A nanobody against a bacterial DnaJ domain-containing protein

The surface that the nanobody covered on its target, a bacterial DnaJ domain-containing protein, was helical and mixed lysines and acidic residues with hydrophobic side chains. All structures and effects described here came from computation, and none was measured in the laboratory.

Target sequence: KESEQIKIDKAYKLLNVSQGEELSEIKKRFKKLLYKYHPDRVYNQGQEVVDKYTLTFQSIQAAFETIQADKSTQTTLRAS

Starting nanobody (VHH, 126 residues): QVQLVESGGGPVEAGGSLRLSCAASGRTFSILVTAWFRQAPGKEREFLSVLIWTINATSIADSVKGRFTMSRDPAKITVYLQMNGLKPEDTAVYYCAASRRFIFPEFDDEDEYDDWGQGTQVTVSS

Structure prediction before any mutation:
């Protein structure tokens, strides 16, 4: 079965961050990427461009959500 | 290294349908996106569609929207291109390509793709 670790690895790779970076630094990069690729920035450039940005935006959001969950799991394991 | 192998091409009558497959092997865990392109004789390679593995989402080029759809089988690490309503102008070599990098939003730029299959010929007769 495709493993949860592969999904996690892809999320870090997608945002071009390492798994050792602090969540606060990853969040800064995430916010910059969301702003850069927000579909509203291209609303007047045709539906194909809007769709590209929408897919990009969704991918960034999903990757960050995965990273947040991974960081929370890492904290729990270290505390135990 | 990722290896891509296209299949499912061949001759088809105008109005017909074909489903192309692209099977990935090797370091497939590194693939972030997979795309379909085609190249007709004497023409530049044309983007057709992309699949984003992490969210299972696709985008289809306007030129083929409504006729072509892209899907995947994650258990086989395979993507598909379903082509309906085929026309003689769809005659081309069809390629799948994969990227291991963040290439958004430029996923229609062939230069952004690291790994390419050898292609499968589709020939649509009138």
């Amino acid at each position: 079965k495709e493993s949860e670790q592969i999904k996690i690895d892809k999320a870090y790779k997608l945002l071009n961050v390492s798994q050792g970076e602090e969540l606060s630094e990853i969040k800064k990069r995430f916010k910059k990427l969301l702003y850069k690729y927000h579909p509203d920035r291209v609303y007047n450039q045709g539906q194909e461009v809007v769709d590209k940005y929408t897919l990009t935006f969704q991918s960034i959001q999903a990757a960050f959500e995965t990273i947040q969950a991974d960081k929370s799991t890492q904290t729990t394991l270290r505390a135990s | 290294q990722v290896q891509l192998v296209e299949s499912g091409g061949g001759p088809v009558e105008a109005g017909g349908s074909l489903r192309l497959s692209c099977a990935a092997s090797g370091r497939t865990f590194s693939i972030l996106v997979t795309a379909w392109f085609r190249q007709a004789p004497g023409k530049e390679r044309e983007f057709l569609s992309v699949l984003i593995w992490t969210i299972n989402a696709t985008s289809i080029a306007d030129s083929v929207k409504g006729r072509f759809t892209m899907s995947r089988d994650p258990a086989k690490i395979t993507v598909y291109l379903q082509m309906n309503g085929l026309k003689p102008e769809d005659t081309a070599v069809y390629y799948c390509a994969a990227s291991r990098r963040f290439i958004f939003p430029e996923f229609d730029d062939e230069d952004e793709y690291d790994d390419w299959g050898q292609g499968t010929q589709v020939t649509v007769s009138s």

Residues are numbered sequentially along each chain, not by an antibody scheme. In the starting model, the binder's CDR1 lay against target I6, K10 and K13, and CDR2 against K10, L55, Q58 and S59. CDR3 stretched from target L14 and I60 to Y37, K52 and Y53, while framework K65 formed a salt bridge with target D51. Each mutation was made in the binder and compared with the incumbent, the best design up to that point.

Mutant 1. The I103V variant was predicted to bind the target about as well as the starting design. Neither isoleucine nor valine at this CDR3 position kept a steady contact with the target, so the missing methyl group presumably cost the interface nothing. The starting design remained the incumbent.

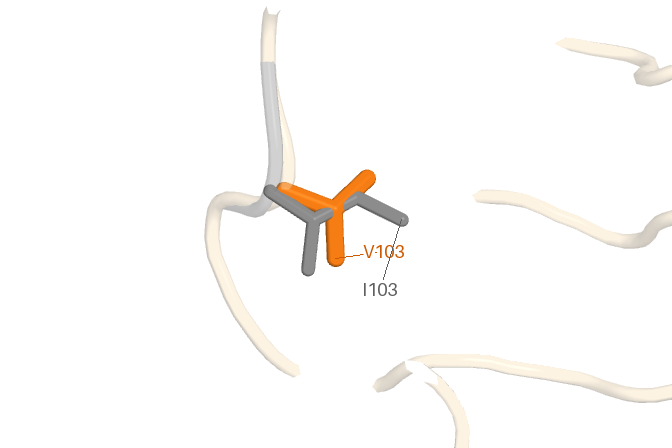
Binder I103V, with no target residue near enough to draw; close-ups show the old side chain in gray, the new one in orange and target residues in blue. Dashes in these pictures mark polar contacts in a single prediction; the text counts only contacts that most of the models share.

Mutant 2. As a variant of the incumbent, R100E was a stronger predicted binder. In CDR3, arginine had only grazed target K13, whereas glutamate formed a salt bridge and a backbone hydrogen bond with it. Placing an opposite charge beside this lysine probably explained the gain. Elsewhere, binder F104 traded contact with target S59 for L55, and binder D108 gained packing against target K52. R100E was carried forward.

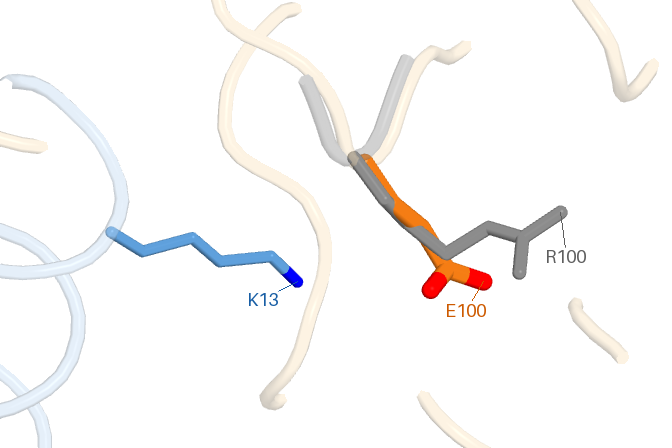
Binder R100E beside target K13.

Mutant 3. Computationally, the binder carrying F29L bound comparably to the incumbent. Leucine rested against target I6 as phenylalanine had, suggesting that this CDR1 contact did not need an aromatic ring. The salt bridge from binder K65 to target D51 and the packing of binder D108 against target K52 disappeared without evident cost. The mutation was not retained.

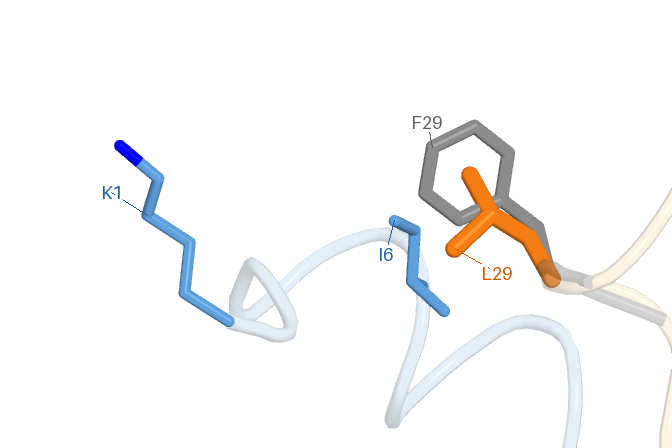
Binder F29L with target K1 and I6.

Mutant 4. After I55V, the binder was expected to bind more loosely. The CDR2 isoleucine had lain against target Q58 and S59, but the valine mutant could not be placed reliably on the target. The shorter side chain may have failed to reach that stretch of helix, although there were no dependable new contacts to confirm this. Isoleucine was kept.

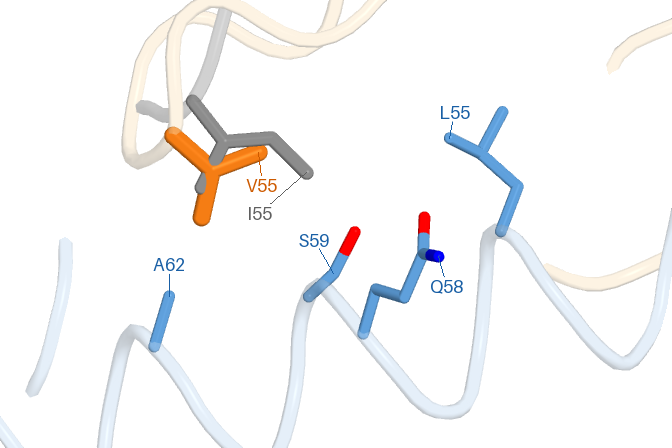
Binder I55V with target L55, Q58, S59 and A62.

Mutant 5. For T54D, the prediction was weaker binding. Threonine in CDR2 had packed against target K10, and the aspartate mutant yielded no trustworthy model of the complex. A nearby lysine does not guarantee a salt bridge: much of its side chain is hydrocarbon, and target L14 was also close. The carboxylate may therefore have had to shed water in largely nonpolar surroundings. The incumbent was unchanged.

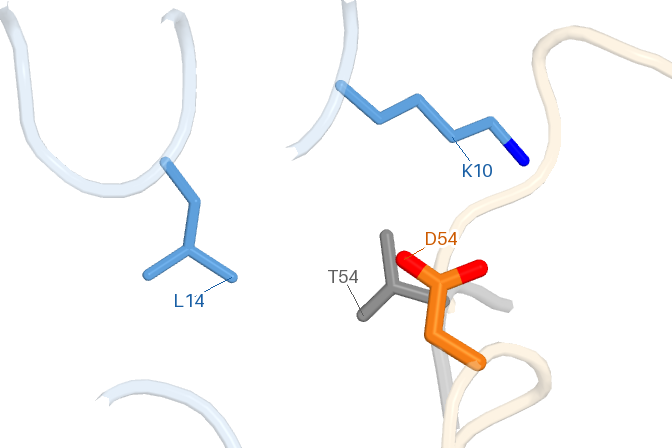
Binder T54D with target K10 and L14.

Mutant 6. Relative to the incumbent, F102Y was a weaker predicted binder. The CDR3 phenylalanine had nestled among target L14, T56, S59 and I60, whereas the position of the tyrosine mutant on the target was uncertain. Tyrosine adds only a hydroxyl, so the site plausibly lacked either room or a hydrogen-bonding partner for that group. Phenylalanine was kept.

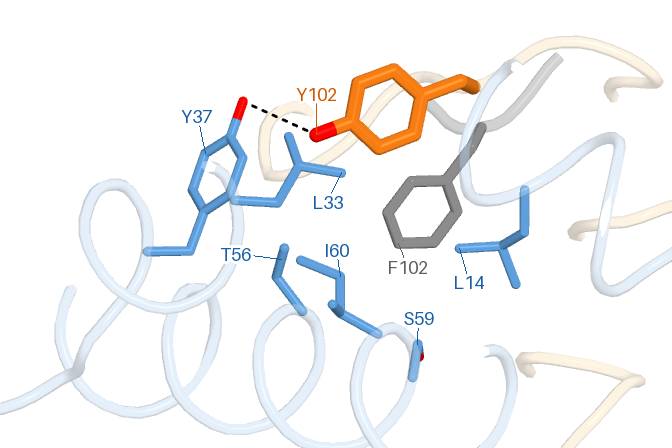
Binder F102Y among target L14, L33, Y37, T56, S59 and I60.

Mutant 7. In the calculations, the binder carrying I52V compared favorably with the incumbent. Both side chains at this CDR2 position packed against target L55, and no other contact changed, so the contacts did not explain the gain. The smaller valine may simply have fitted more easily. I52V joined R100E in the incumbent.

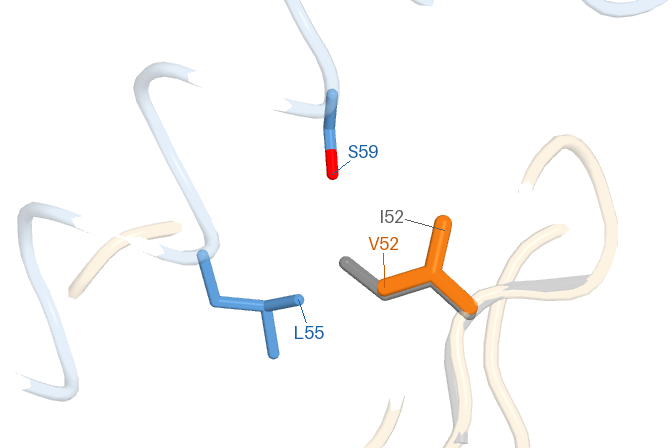
Binder I52V with target L55 and S59.

Mutant 8. With D108S, the binder was predicted to hold the target less tightly. The CDR3 aspartate had packed against target K52 and formed a salt bridge with it, while lying near the like charge of target E48. Serine made only a hydrogen bond to K52, and binder F102 lost contact with target S59. The salt bridge was apparently worth more than relief from the repulsion, and aspartate was retained.

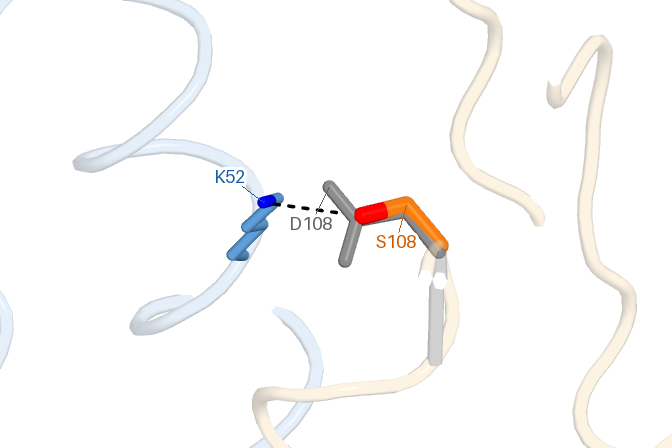
Binder D108S beside target K52.

Mutant 9. The L32G variant was predicted to bind the target far worse. Leucine in CDR1 had packed against target K10 and K13, most likely along their hydrocarbon stems, and no credible bound arrangement emerged for the glycine mutant. Removing the side chain presumably left a gap at the interface and may also have loosened the loop. The mutation was discarded.

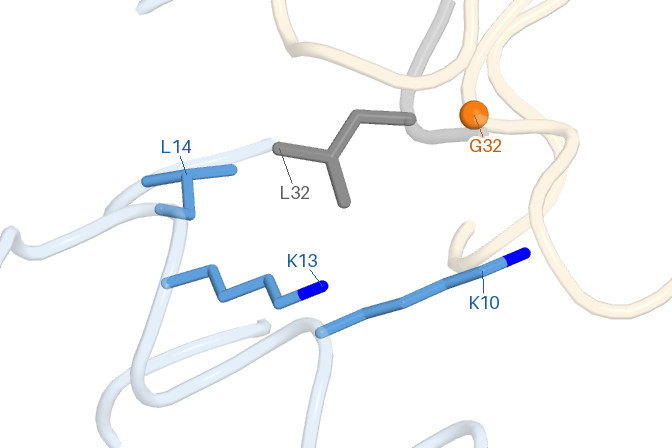
Binder L32G with target K10, K13 and L14.

Mutant 10. As a variant of the incumbent, S59K was a weaker binder by prediction. The binder's CDR2 serine had made only marginal contact with target L55. Lysine formed salt bridges with target E48 and D51 and packed against the latter, but binder K65 lost its own bridge to D51. The new pairs may have been too exposed to water to add much, or the lysines may have competed; the contacts alone did not account for the decline. Serine was kept.

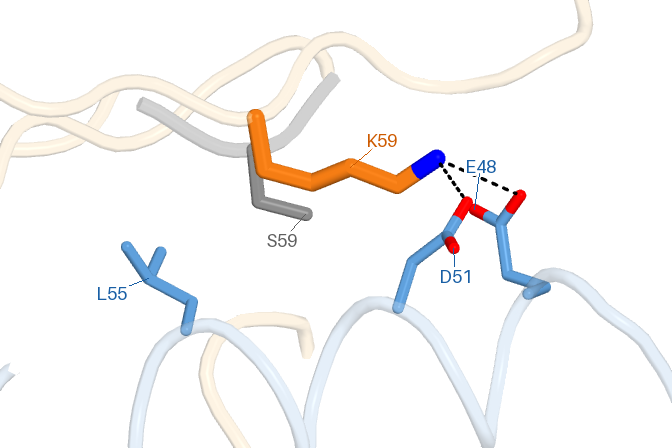
Binder S59K with target E48, D51 and L55.

Mutant 11. Computationally, the binder carrying T54L bound far more favorably than the incumbent. Where threonine had rested on target K10, leucine packed against target K7, A11, A62 and A63. Binder F29 also gained a backbone hydrogen bond to K10, and binder W53 now packed against that lysine. Alanines leave room on a helix surface, and leucine appeared to fill a nonpolar hollow among them, which would also explain the poor showing of aspartate. T54L was carried forward.

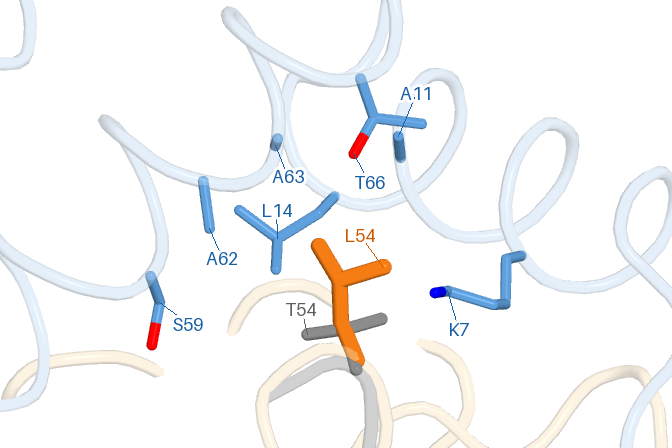
Binder T54L with target K7, A11, L14, S59, A62, A63 and T66.

Mutant 12. After F29S, the binder was expected to bind as before. Serine preserved both the contact with target I6 and the backbone hydrogen bond to target K10, although binder L32 lost its packing against target L14. Together with F29L, this suggested that the side chain mattered little at this CDR1 position. The incumbent stood.

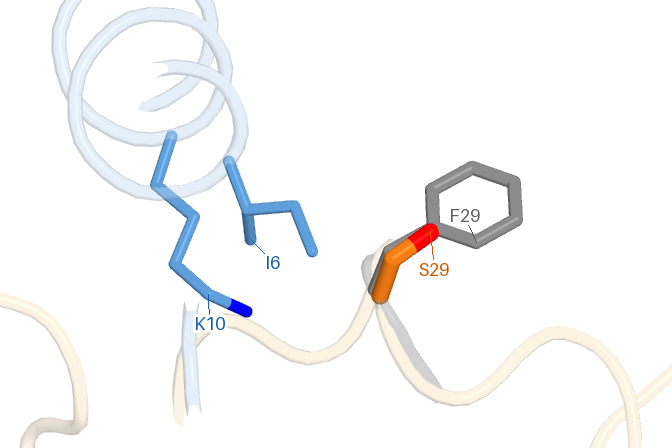
Binder F29S with target I6 and K10.

Mutant 13. For F102L, the models indicated poorer binding. Phenylalanine had packed against target L14, T56 and I60, whereas leucine merely brushed L14. A backbone hydrogen bond regained between binder E100 and target K13 did not compensate. Since tyrosine had also fared worse, the site seemed to favor a full aromatic ring with no polar tip. F102 was retained.

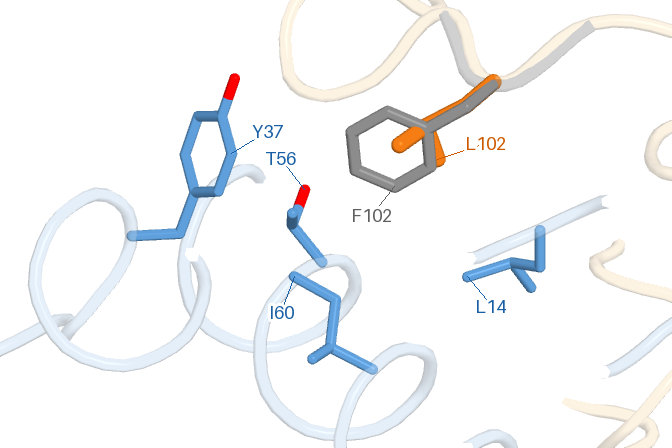
Binder F102L with target L14, Y37, T56 and I60.

Mutant 14. Compared with the incumbent, T58A was predicted to be an equally effective binder. Threonine and alanine at this CDR2 position each made only glancing contact with target L55, so there was probably little to gain or lose. The mutation was not adopted.

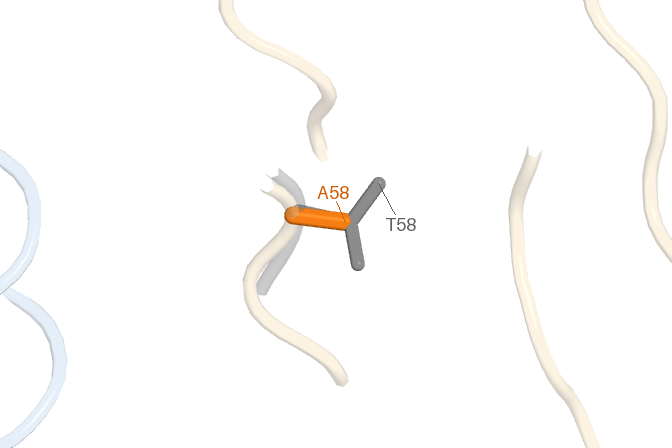
Binder T58A, with no target residue near enough to draw.

Mutant 15. In the calculations, the binder carrying L32K bound far less favorably than the incumbent. Leucine had packed against target K10, K13 and L14; lysine kept only the K10 contact and brought its positive charge close to K13. Binder F29 lost its backbone hydrogen bond to K10, W53 its packing on K10, and L54 its contact with target A62, although binder F104 gained one with L14. As with glycine, lost hydrophobic packing was a likely cause, here compounded by repulsion. Leucine was kept.

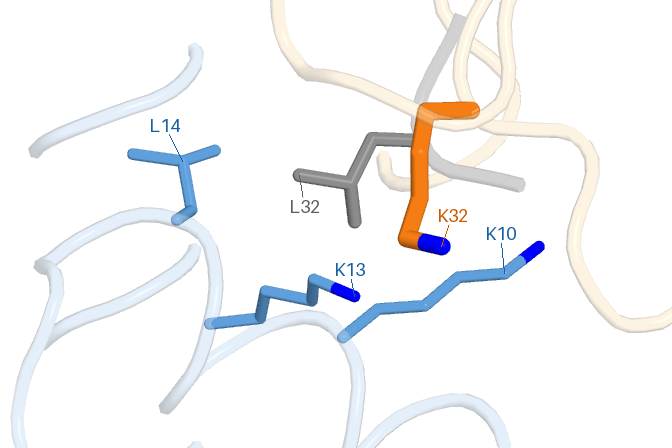
Binder L32K with target K10, K13 and L14.

Mutant 16. After F104G, the binder was expected to bind more tightly. The CDR3 phenylalanine had packed against target T56, while glycine only skimmed T56 and Y37. Backbone hydrogen bonds appeared between binder D62 and target E48 and between binder E100 and target K13, and binder F102 lost contact with target I60. Removing the ring, or adding glycine's flexibility, may have let the binder settle better elsewhere. F104G was carried forward.

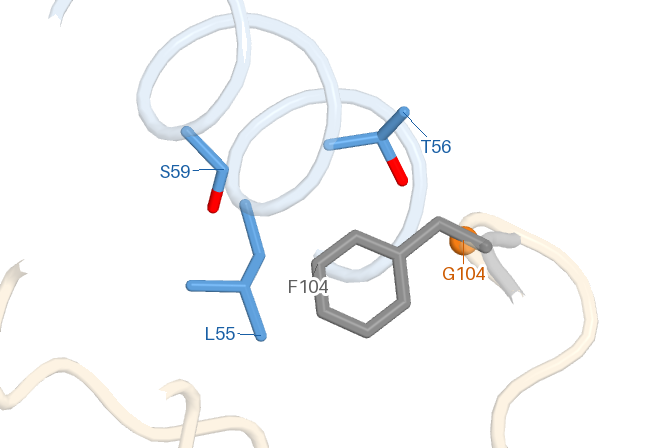
Binder F104G with target L55, T56 and S59.

Mutant 17. The D108E variant was predicted to bind about the same as the incumbent. Glutamate maintained the salt bridge with target K52 and avoided the close approach to target E48, without a clear benefit. Alongside D108S, this implied that negative charge mattered more than side-chain length at this CDR3 position. Aspartate was retained.

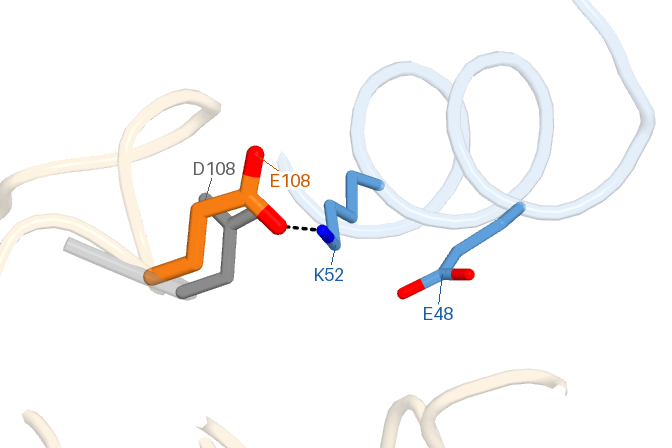
Binder D108E with target E48 and K52.

The best design overall carried I52V, T54L, R100E and F104G. It was predicted to bind far better than the starting nanobody, and its interface was modelled with confidence.

Final sequence: QVQLVESGGGPVEAGGSLRLSCAASGRTFSILVTAWFRQAPGKEREFLSVLVWLINATSIADSVKGRFTMSRDPAKITVYLQMNGLKPEDTAVYYCAASERFIGPEFDDEDEYDDWGQGTQVTVSS

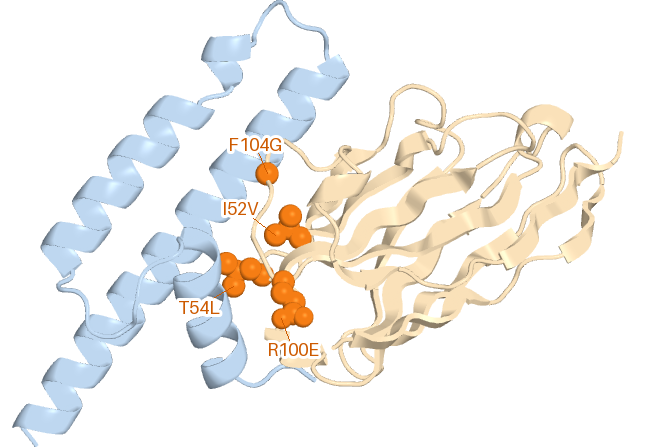
The final complex, with the target in pale blue, the binder in pale orange and the side chains that differ from the start as orange spheres.

The predictions favored a binder that filled the target's nonpolar sites with closely matched side chains. These were leucine at binder position 54 against target K7, A11, L14, A62 and A63; leucine at 32 against K10, K13 and L14; phenylalanine at 102 against L14, T56 and S59; and isoleucine at 55 against Q58 and S59. Acidic residues were favored at binder positions 100 and 108, opposite target K13 and K52. Smaller side chains were preferred at 52 (valine) and 104 (glycine), while 29, 58 and 103 tolerated the substitutions tried. Binder P105 and F107, which packed around target K52, and the CDR1 backbone hydrogen bonds to target K10 and K13 also formed part of the interface, but their contributions were not isolated.

The predictions disfavored a smaller side chain at binder position 32, 55 or 102, a hydroxyl on the ring at 102, and loss of the charge at 108. They also argued against positive charge beside target K13, aspartate at binder position 54, and lysine at binder position 59, despite the salt bridges it formed.